A nanobody against a bacterial class I SAM-dependent methyltransferase

Target sequence: MNYYQNFNSTILDLVEESAVNFCEFGCGAGSLAQAVKKKIPHARYTGVDIAAEPLAQARHVLDNSILLNLDACPRWDENPQLLASRPSEGFDCIVFGDVLEHLYEPEKSVDQAAHWLRPGGCLIASVPNVQHW

Starting nanobody: QVQLVQSGGGLVQAGGSLRLSCAASVRLDDLYVVGWYRQAPGKQRELVADIDSESDTKYADSGKGRFTISRDNAKNTVYLQMNRLKPEDTAVYYCHAFYSGPDNNNAWGQGTQVTVSS

Modelled complex:
Amino acid sequence: MNYYQNFNSTILDLVEESAVNFCEFGCGAGSLAQAVKKKIPHARYTGVDIAAEPLAQARHVLDNSILLNLDACPRWDENPQLLASRPSEGFDCIVFGDVLEHLYEPEKSVDQAAHWLRPGGCLIASVPNVQHW
Amino acid sequence: QVQLVQSGGGLVQAGGSLRLSCAASVRLDDLYVVGWYRQAPGKQRELVADIDSESDTKYADSGKGRFTISRDNAKNTVYLQMNRLKPEDTAVYYCHAFYSGPDNNNAWGQGTQVTVSS
Repeated sequence: MNYYQNFNSTILDLVEESAVNFCEFGCGAGSLAQAVKKKIPHARYTGVDIAAEPLAQARHVLDNSILLNLDACPRWDENPQLLASRPSEGFDCIVFGDVLEHLYEPEKSVDQAAHWLRPGGCLIASVPNVQHW
Repeated sequence: QVQLVQSGGGLVQAGGSLRLSCAASVRLDDLYVVGWYRQAPGKQRELVADIDSESDTKYADSGKGRFTISRDNAKNTVYLQMNRLKPEDTAVYYCHAFYSGPDNNNAWGQGTQVTVSS
């Protein structure tokens, strides 16, 4: 089982089957979104990435595809695509998939994620394993 | 540095048709995805339709069955054919593209008003 299959399995174990609205920063080509929609077919999934090519590959699994550099977006409500993707009560789950370690000020993105989650929503972050000996 | 120049739009009665055009300053094959968003007064900008470099299309529910996106590589132009227009289709329509570049990888057109009267 590769890294993404293990990460996806871990995320799926954490997510309630009643969850509907998802947002993933660092979504790449959408492997997690695909796994979520297999488990929760009615899920509404927003994917955000800085890399255009993987994001274009993900477009059919994502309900919203947003090309965005988080370091250049200090306020999420100022990006029209990101703001339009936010559910009225907030997201059920926000994922940072191996993206926080690349940001200059990751705490600002985490703070905004906390405000964009619905009450009781789930915030999940992963970082690459840089130590494995 | 990709420029997207829009044309088309205007005023039309309900039930009518319009075609929007978006001409790119580069070859369409250099763009990953090209499409349209729209923004009605007091509303958020929303996807209408997009098309990738393989001519694979995606449509939002609001225009599905009425709108058709297509591309003409020879003219570096993407089209949105809008049929059976409704007053709720009234909005500013923006052409948008993903591409690969050294900086921001988004391009937006200048916007085209579409007004559908009842």

The site comprised helical target residues from A52 to H60 and from P80 to A84, a strand carrying L67, and adjoining loops. The nanobody's CDR1 lay against A52, E53 and A56, its CDR2 met R59 and H60, its CDR3 covered L55 and L67, and its framework rested around Q81. Both chains are numbered sequentially, without an antibody numbering scheme.

All structures and binding outcomes here were computed from a model's view of the interface, and none was measured. Each mutant was made from, and compared with, the best nanobody so far, called the working design.

1. K58Q, in CDR2, gave a far poorer predicted binder. The lysine had hydrogen-bonded to the backbone of target residues R59 and L62, whereas the mutant could not be placed reliably. Glutamine is shorter and uncharged, and probably could not hold the backbone oxygens near this helix end as well.

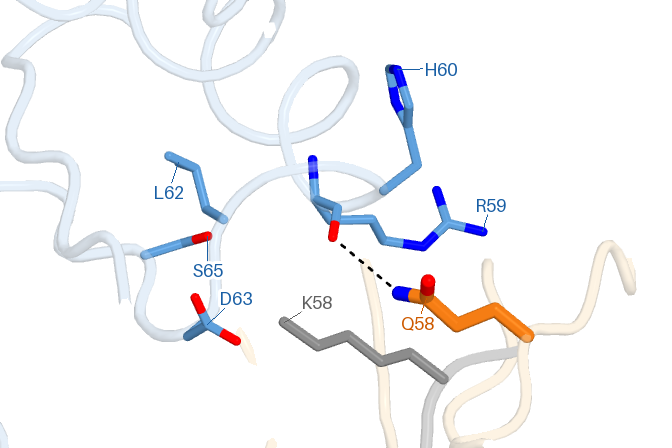
K58Q beside target R59, H60, L62, D63 and S65, with the old side chain gray, the new one orange and target residues blue. Throughout, dashed lines are the polar contacts of just the one model drawn; the text counts only contacts that most of the models share.

2. S100D, in CDR3, was predicted to diminish binding sharply. The serine had no steady contact with the target, yet the mutant lacked a convincing pose. The contacts did not explain the loss.

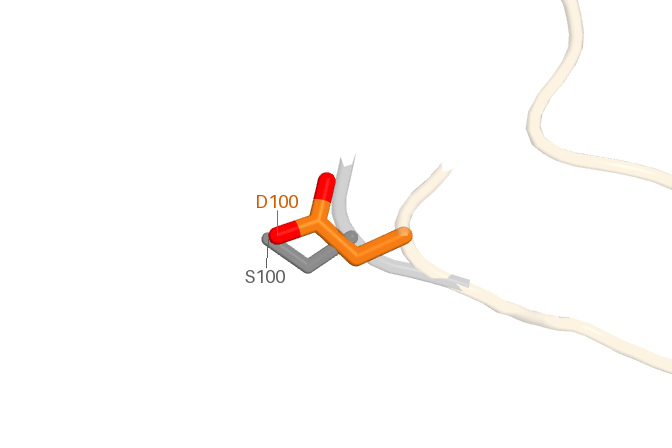
S100D, with no target residue close enough to draw.

3. S55G in CDR2 and N105Q in CDR3 left predicted binding about the same. Position 55 stayed clear of the target, and glutamine lay against target L67 as the chemically similar asparagine had. Neither replacement was kept.

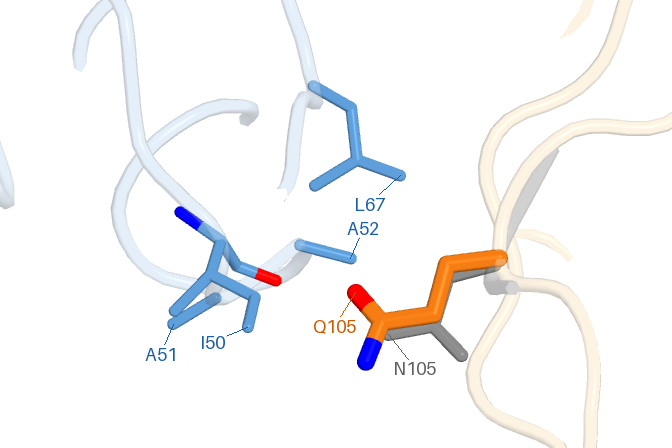
N105Q near target I50, A51, A52 and L67.

4. D50W with T57L, both in CDR2, made a much poorer predicted binder. D50 had formed a salt bridge with target R59, while T57 only grazed R59 and H60. No dependable pose remained. Trading a charge partner for a bulky ring was a plausible cause, though the replacements were not tested separately.

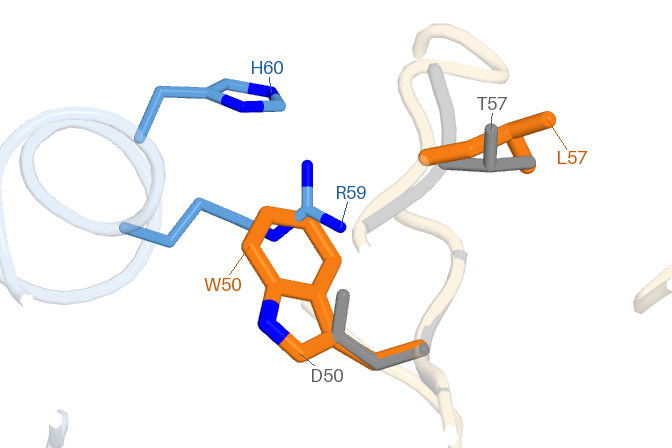
D50W and T57L near target R59 and H60, with the mutant laid onto the earlier pose.

5. V33P in CDR1 and D56E in CDR2 were together predicted to diminish binding greatly. V33 had packed on target A56, and D56 had hydrogen-bonded to R59 and H60. The mutant found no clear placement. Proline could have distorted the backbone, or the longer glutamate could have overshot its partners.

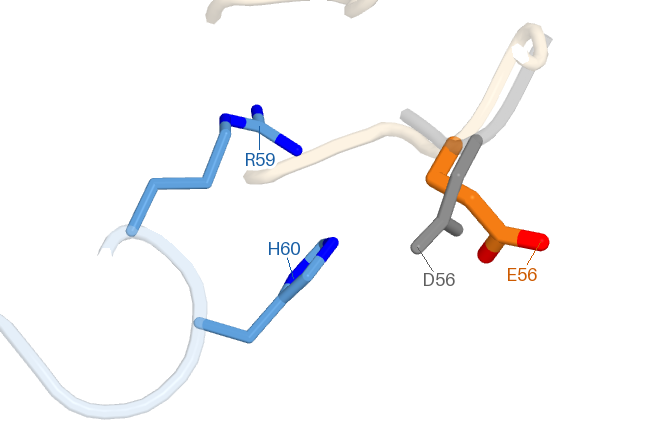
D56E beside target R59 and H60.

6. N104A with N105Q, both in CDR3, produced a better predicted binder. N104 had made no steady contact, but alanine packed on target L67, L68 and N69. Position 105 now only brushed L67, and the nanobody's D103 gained a hydrogen bond to N69. A small nonpolar side chain apparently let the loop settle closer. N105Q had been part of a neutral pair earlier, which pointed toward alanine without isolating it. Both replacements entered the working design.

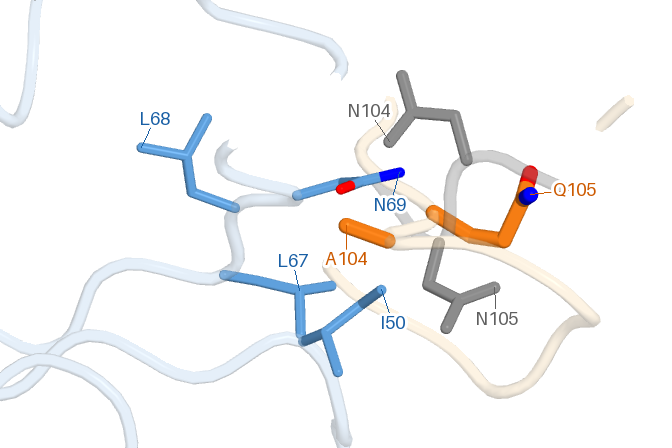
N104A and N105Q against target I50, L67, L68 and N69.

7. A104R was predicted to diminish binding. Arginine kept none of alanine's packing, and D103 lost its bond to target N69. The nanobody's F98 slid from A52 and A56 toward S65, and a new bond from Q105 to the I50 backbone did not compensate. A long, charged side chain seemed unable to fit where alanine had.

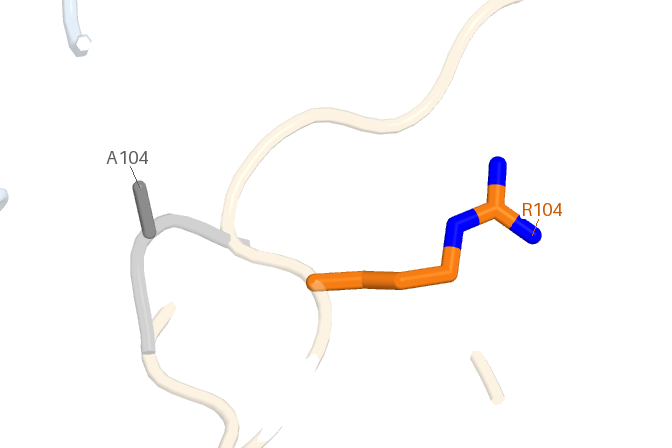
A104R, with the old binder laid onto the new pose and no target residue close enough to draw.

8. With V33S in CDR1 and F98L in CDR3, the nanobody was a far poorer predicted binder. Serine gave up valine's packing on target A56 and only grazed R59. Leucine kept L55 and A56 but missed A52 and L67, which phenylalanine had also covered. The pose shifted, and framework Y37 lost its bond to Q81. Shrinking two hydrophobic side chains probably loosened the center of the interface.

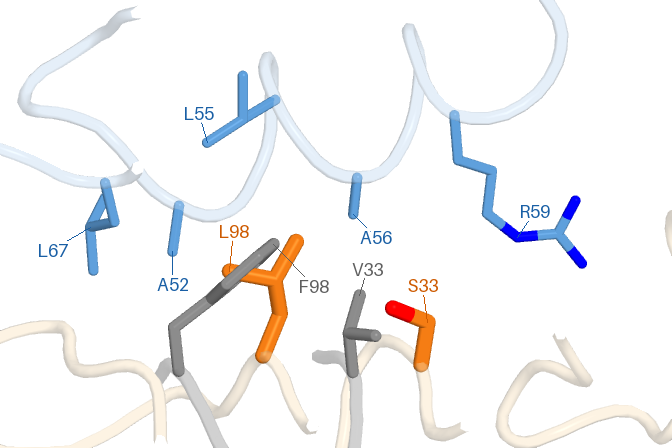
V33S and F98L near target A52, L55, A56, R59 and L67.

9. K58Y, in CDR2, was predicted to diminish binding severely. In place of lysine's bonds to the backbone of target R59 and L62, there was no trustworthy pose. As with glutamine, the result suggested that this spot needed a long, flexible side chain with a positive tip.

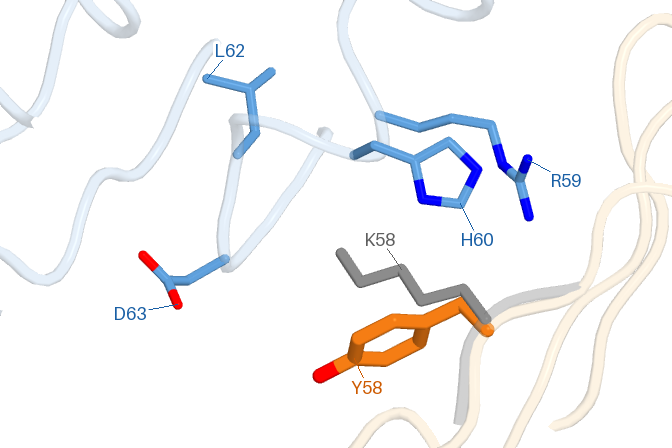
K58Y near target R59, H60, L62 and D63, with the mutant laid onto the earlier pose.

10. Y32V, in CDR1, was predicted to boost binding. Tyrosine had packed on target A52, E53 and A56, while valine touched only the first two. The compact side chain may have sat more comfortably against the helix, although the contacts alone did not explain the gain. V32 joined the working design.

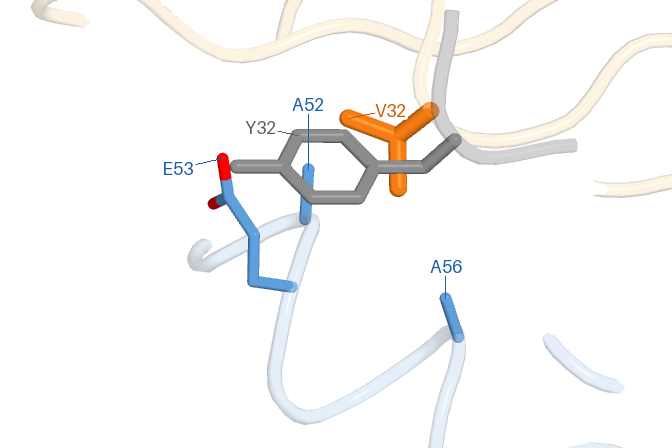
Y32V against target A52, E53 and A56.

11. F98E, in CDR3, yielded a poorer predicted binder. Glutamate hydrogen-bonded to target Q81 and the L67 backbone, and still touched L67, but abandoned A52, L55 and A56. The nanobody's V33 also came off A56, and D56 lost its bond to H60. New polar bonds, including some from the framework, apparently could not replace a ring covering a hydrophobic patch.

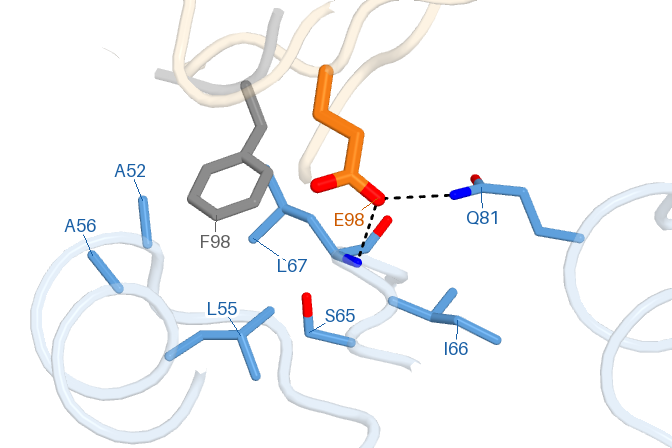
F98E among target A52, L55, A56, L67 and Q81.

12. A104D, in CDR3, was predicted to diminish binding. Alanine by now nestled against target I50 as well as L67, L68 and N69, but aspartate merely skimmed L67, and D103 came away from N69. Burying a charge on this largely nonpolar surface was probably too costly.

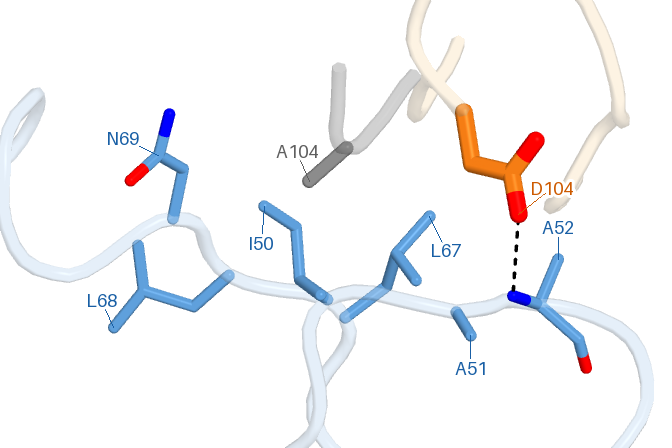
A104D near target I50, L67, L68 and N69.

13. S100D, made this time in the updated working design, left predicted binding essentially unchanged. Serine now hydrogen-bonded to target E53. Aspartate instead packed on A52 and bonded to its backbone, but sat near the like charge of E53, so gain and cost may have cancelled. The contrast with the second mutant suggested that the surrounding sequence mattered. Serine stayed.

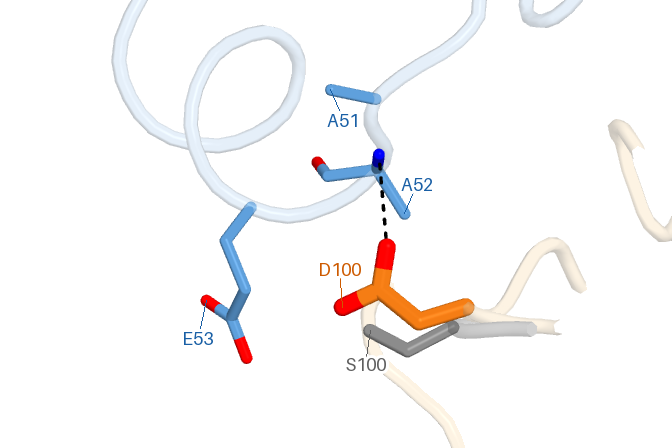
S100D beside target A51, A52 and E53.

14. V32Y in CDR1 with T57S in CDR2 gave a poorer predicted binder. Tyrosine regained target A56, and serine grazed R59 and H60 as threonine had, but D103 lost hold of N69. This agreed with the earlier preference for valine, though T57S could have contributed.

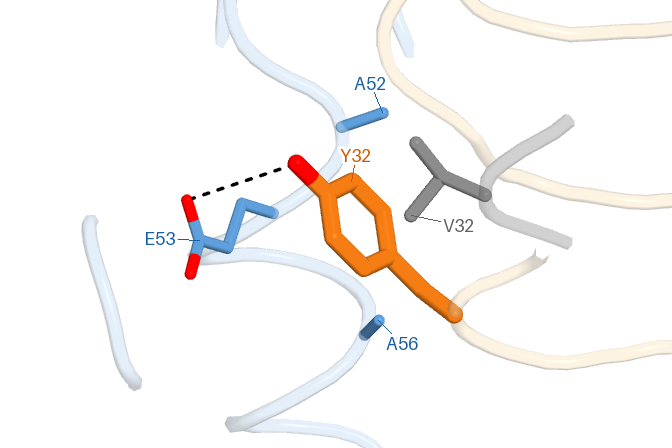
V32Y against target A52, E53 and A56.

15. Binding was predicted to diminish with A104E, in CDR3. Glutamate retained none of alanine's packing on target I50, L67, L68 and N69. D103 parted from N69, and N106 stopped packing on L67. Like arginine and aspartate, it seemed too large or too polar to let the loop lie close.

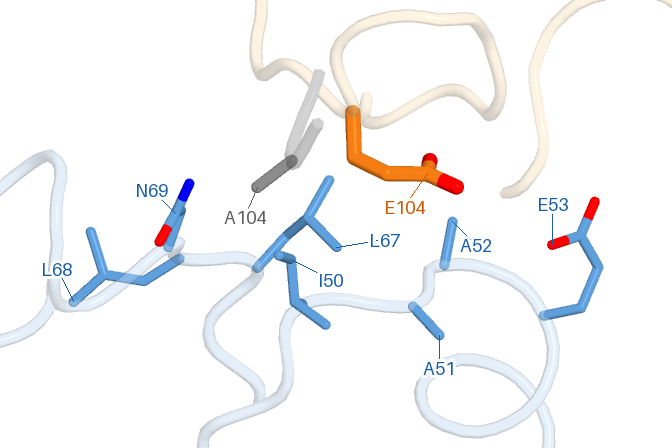
A104E near target I50, L67, L68 and N69.

16. V32A in CDR1 with Y99F in CDR3 resulted in a poorer predicted binder. Alanine kept target A52 but lost E53, while position 99 stayed in faint contact with A52 and L67. F98 slipped off A52 and A56, and the bond from D103 to N69 disappeared. Alanine may have been too small, but an effect of the missing tyrosine hydroxyl could not be excluded.

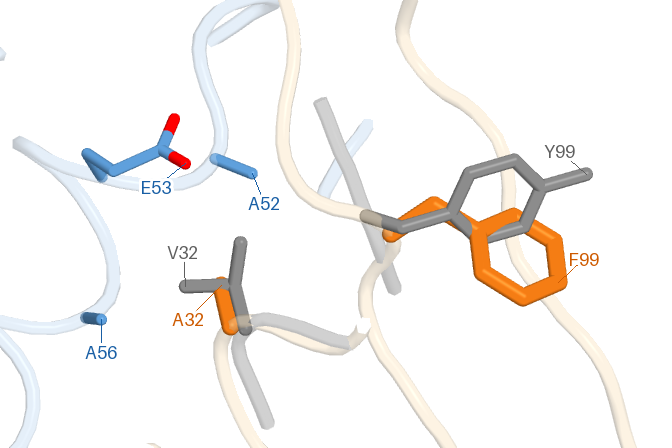
V32A and Y99F, with target A52, E53 and A56.

17. D103N and A104V, both in CDR3, were predicted to diminish binding. Valine preserved alanine's packing on target I50, L67, L68 and N69, but asparagine lost aspartate's hold on N69. Either the neutral amide was a weaker partner or the extra bulk next door displaced it.

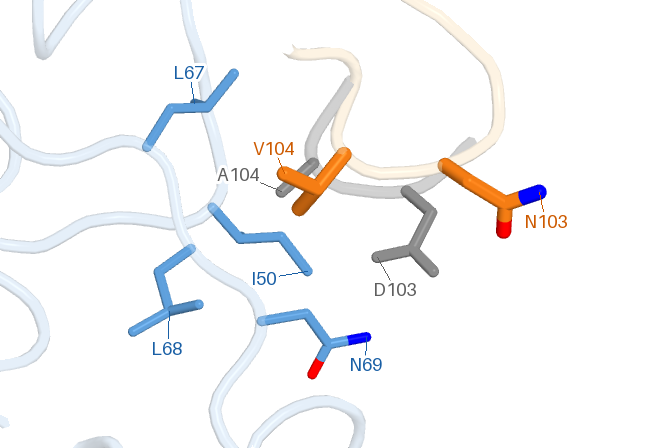
D103N and A104V near target I50, L67, L68 and N69.

The best design overall was the tenth mutant, carrying Y32V, N104A and N105Q. It was a far better predicted binder than the starting nanobody, although its modelled interface was only moderately confident.

Final nanobody: QVQLVQSGGGLVQAGGSLRLSCAASVRLDDLVVVGWYRQAPGKQRELVADIDSESDTKYADSGKGRFTISRDNAKNTVYLQMNRLKPEDTAVYYCHAFYSGPDAQNAWGQGTQVTVSS

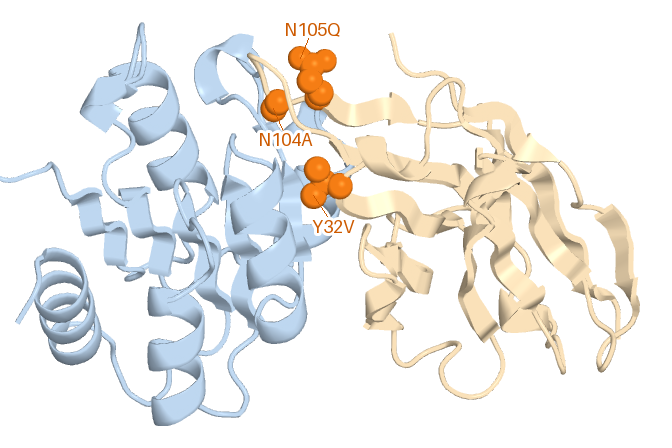
The final complex, with the target pale blue, the binder pale orange and side chains that differ from the start shown as orange spheres.

The predictions favored a hydrophobic center with polar anchors on either side. At the center, the nanobody's aromatic F98 spanned target A52, L55, A56 and L67, helped by V33 and a compact valine at 32. On one side, D50 and D52 paired with target R59, D56 bonded to H60, and lysine at 58 reached the backbone of R59 and L62. On the other, a small nonpolar residue at 104, alanine being the best tried, fitted against target I50 and L67 to N69, with D103 bonded to N69 and N106 to the L67 backbone. Framework Y37 and W108 held target Q81.

The predictions disfavored charge of either sign at 104, glutamate at 98, tyrosine at 32, and glutamine or tyrosine at 58. Aspartate at 100 was neutral at best. Evidence against changing 33, 50, 56 and 103 came only from paired replacements, so it was less certain.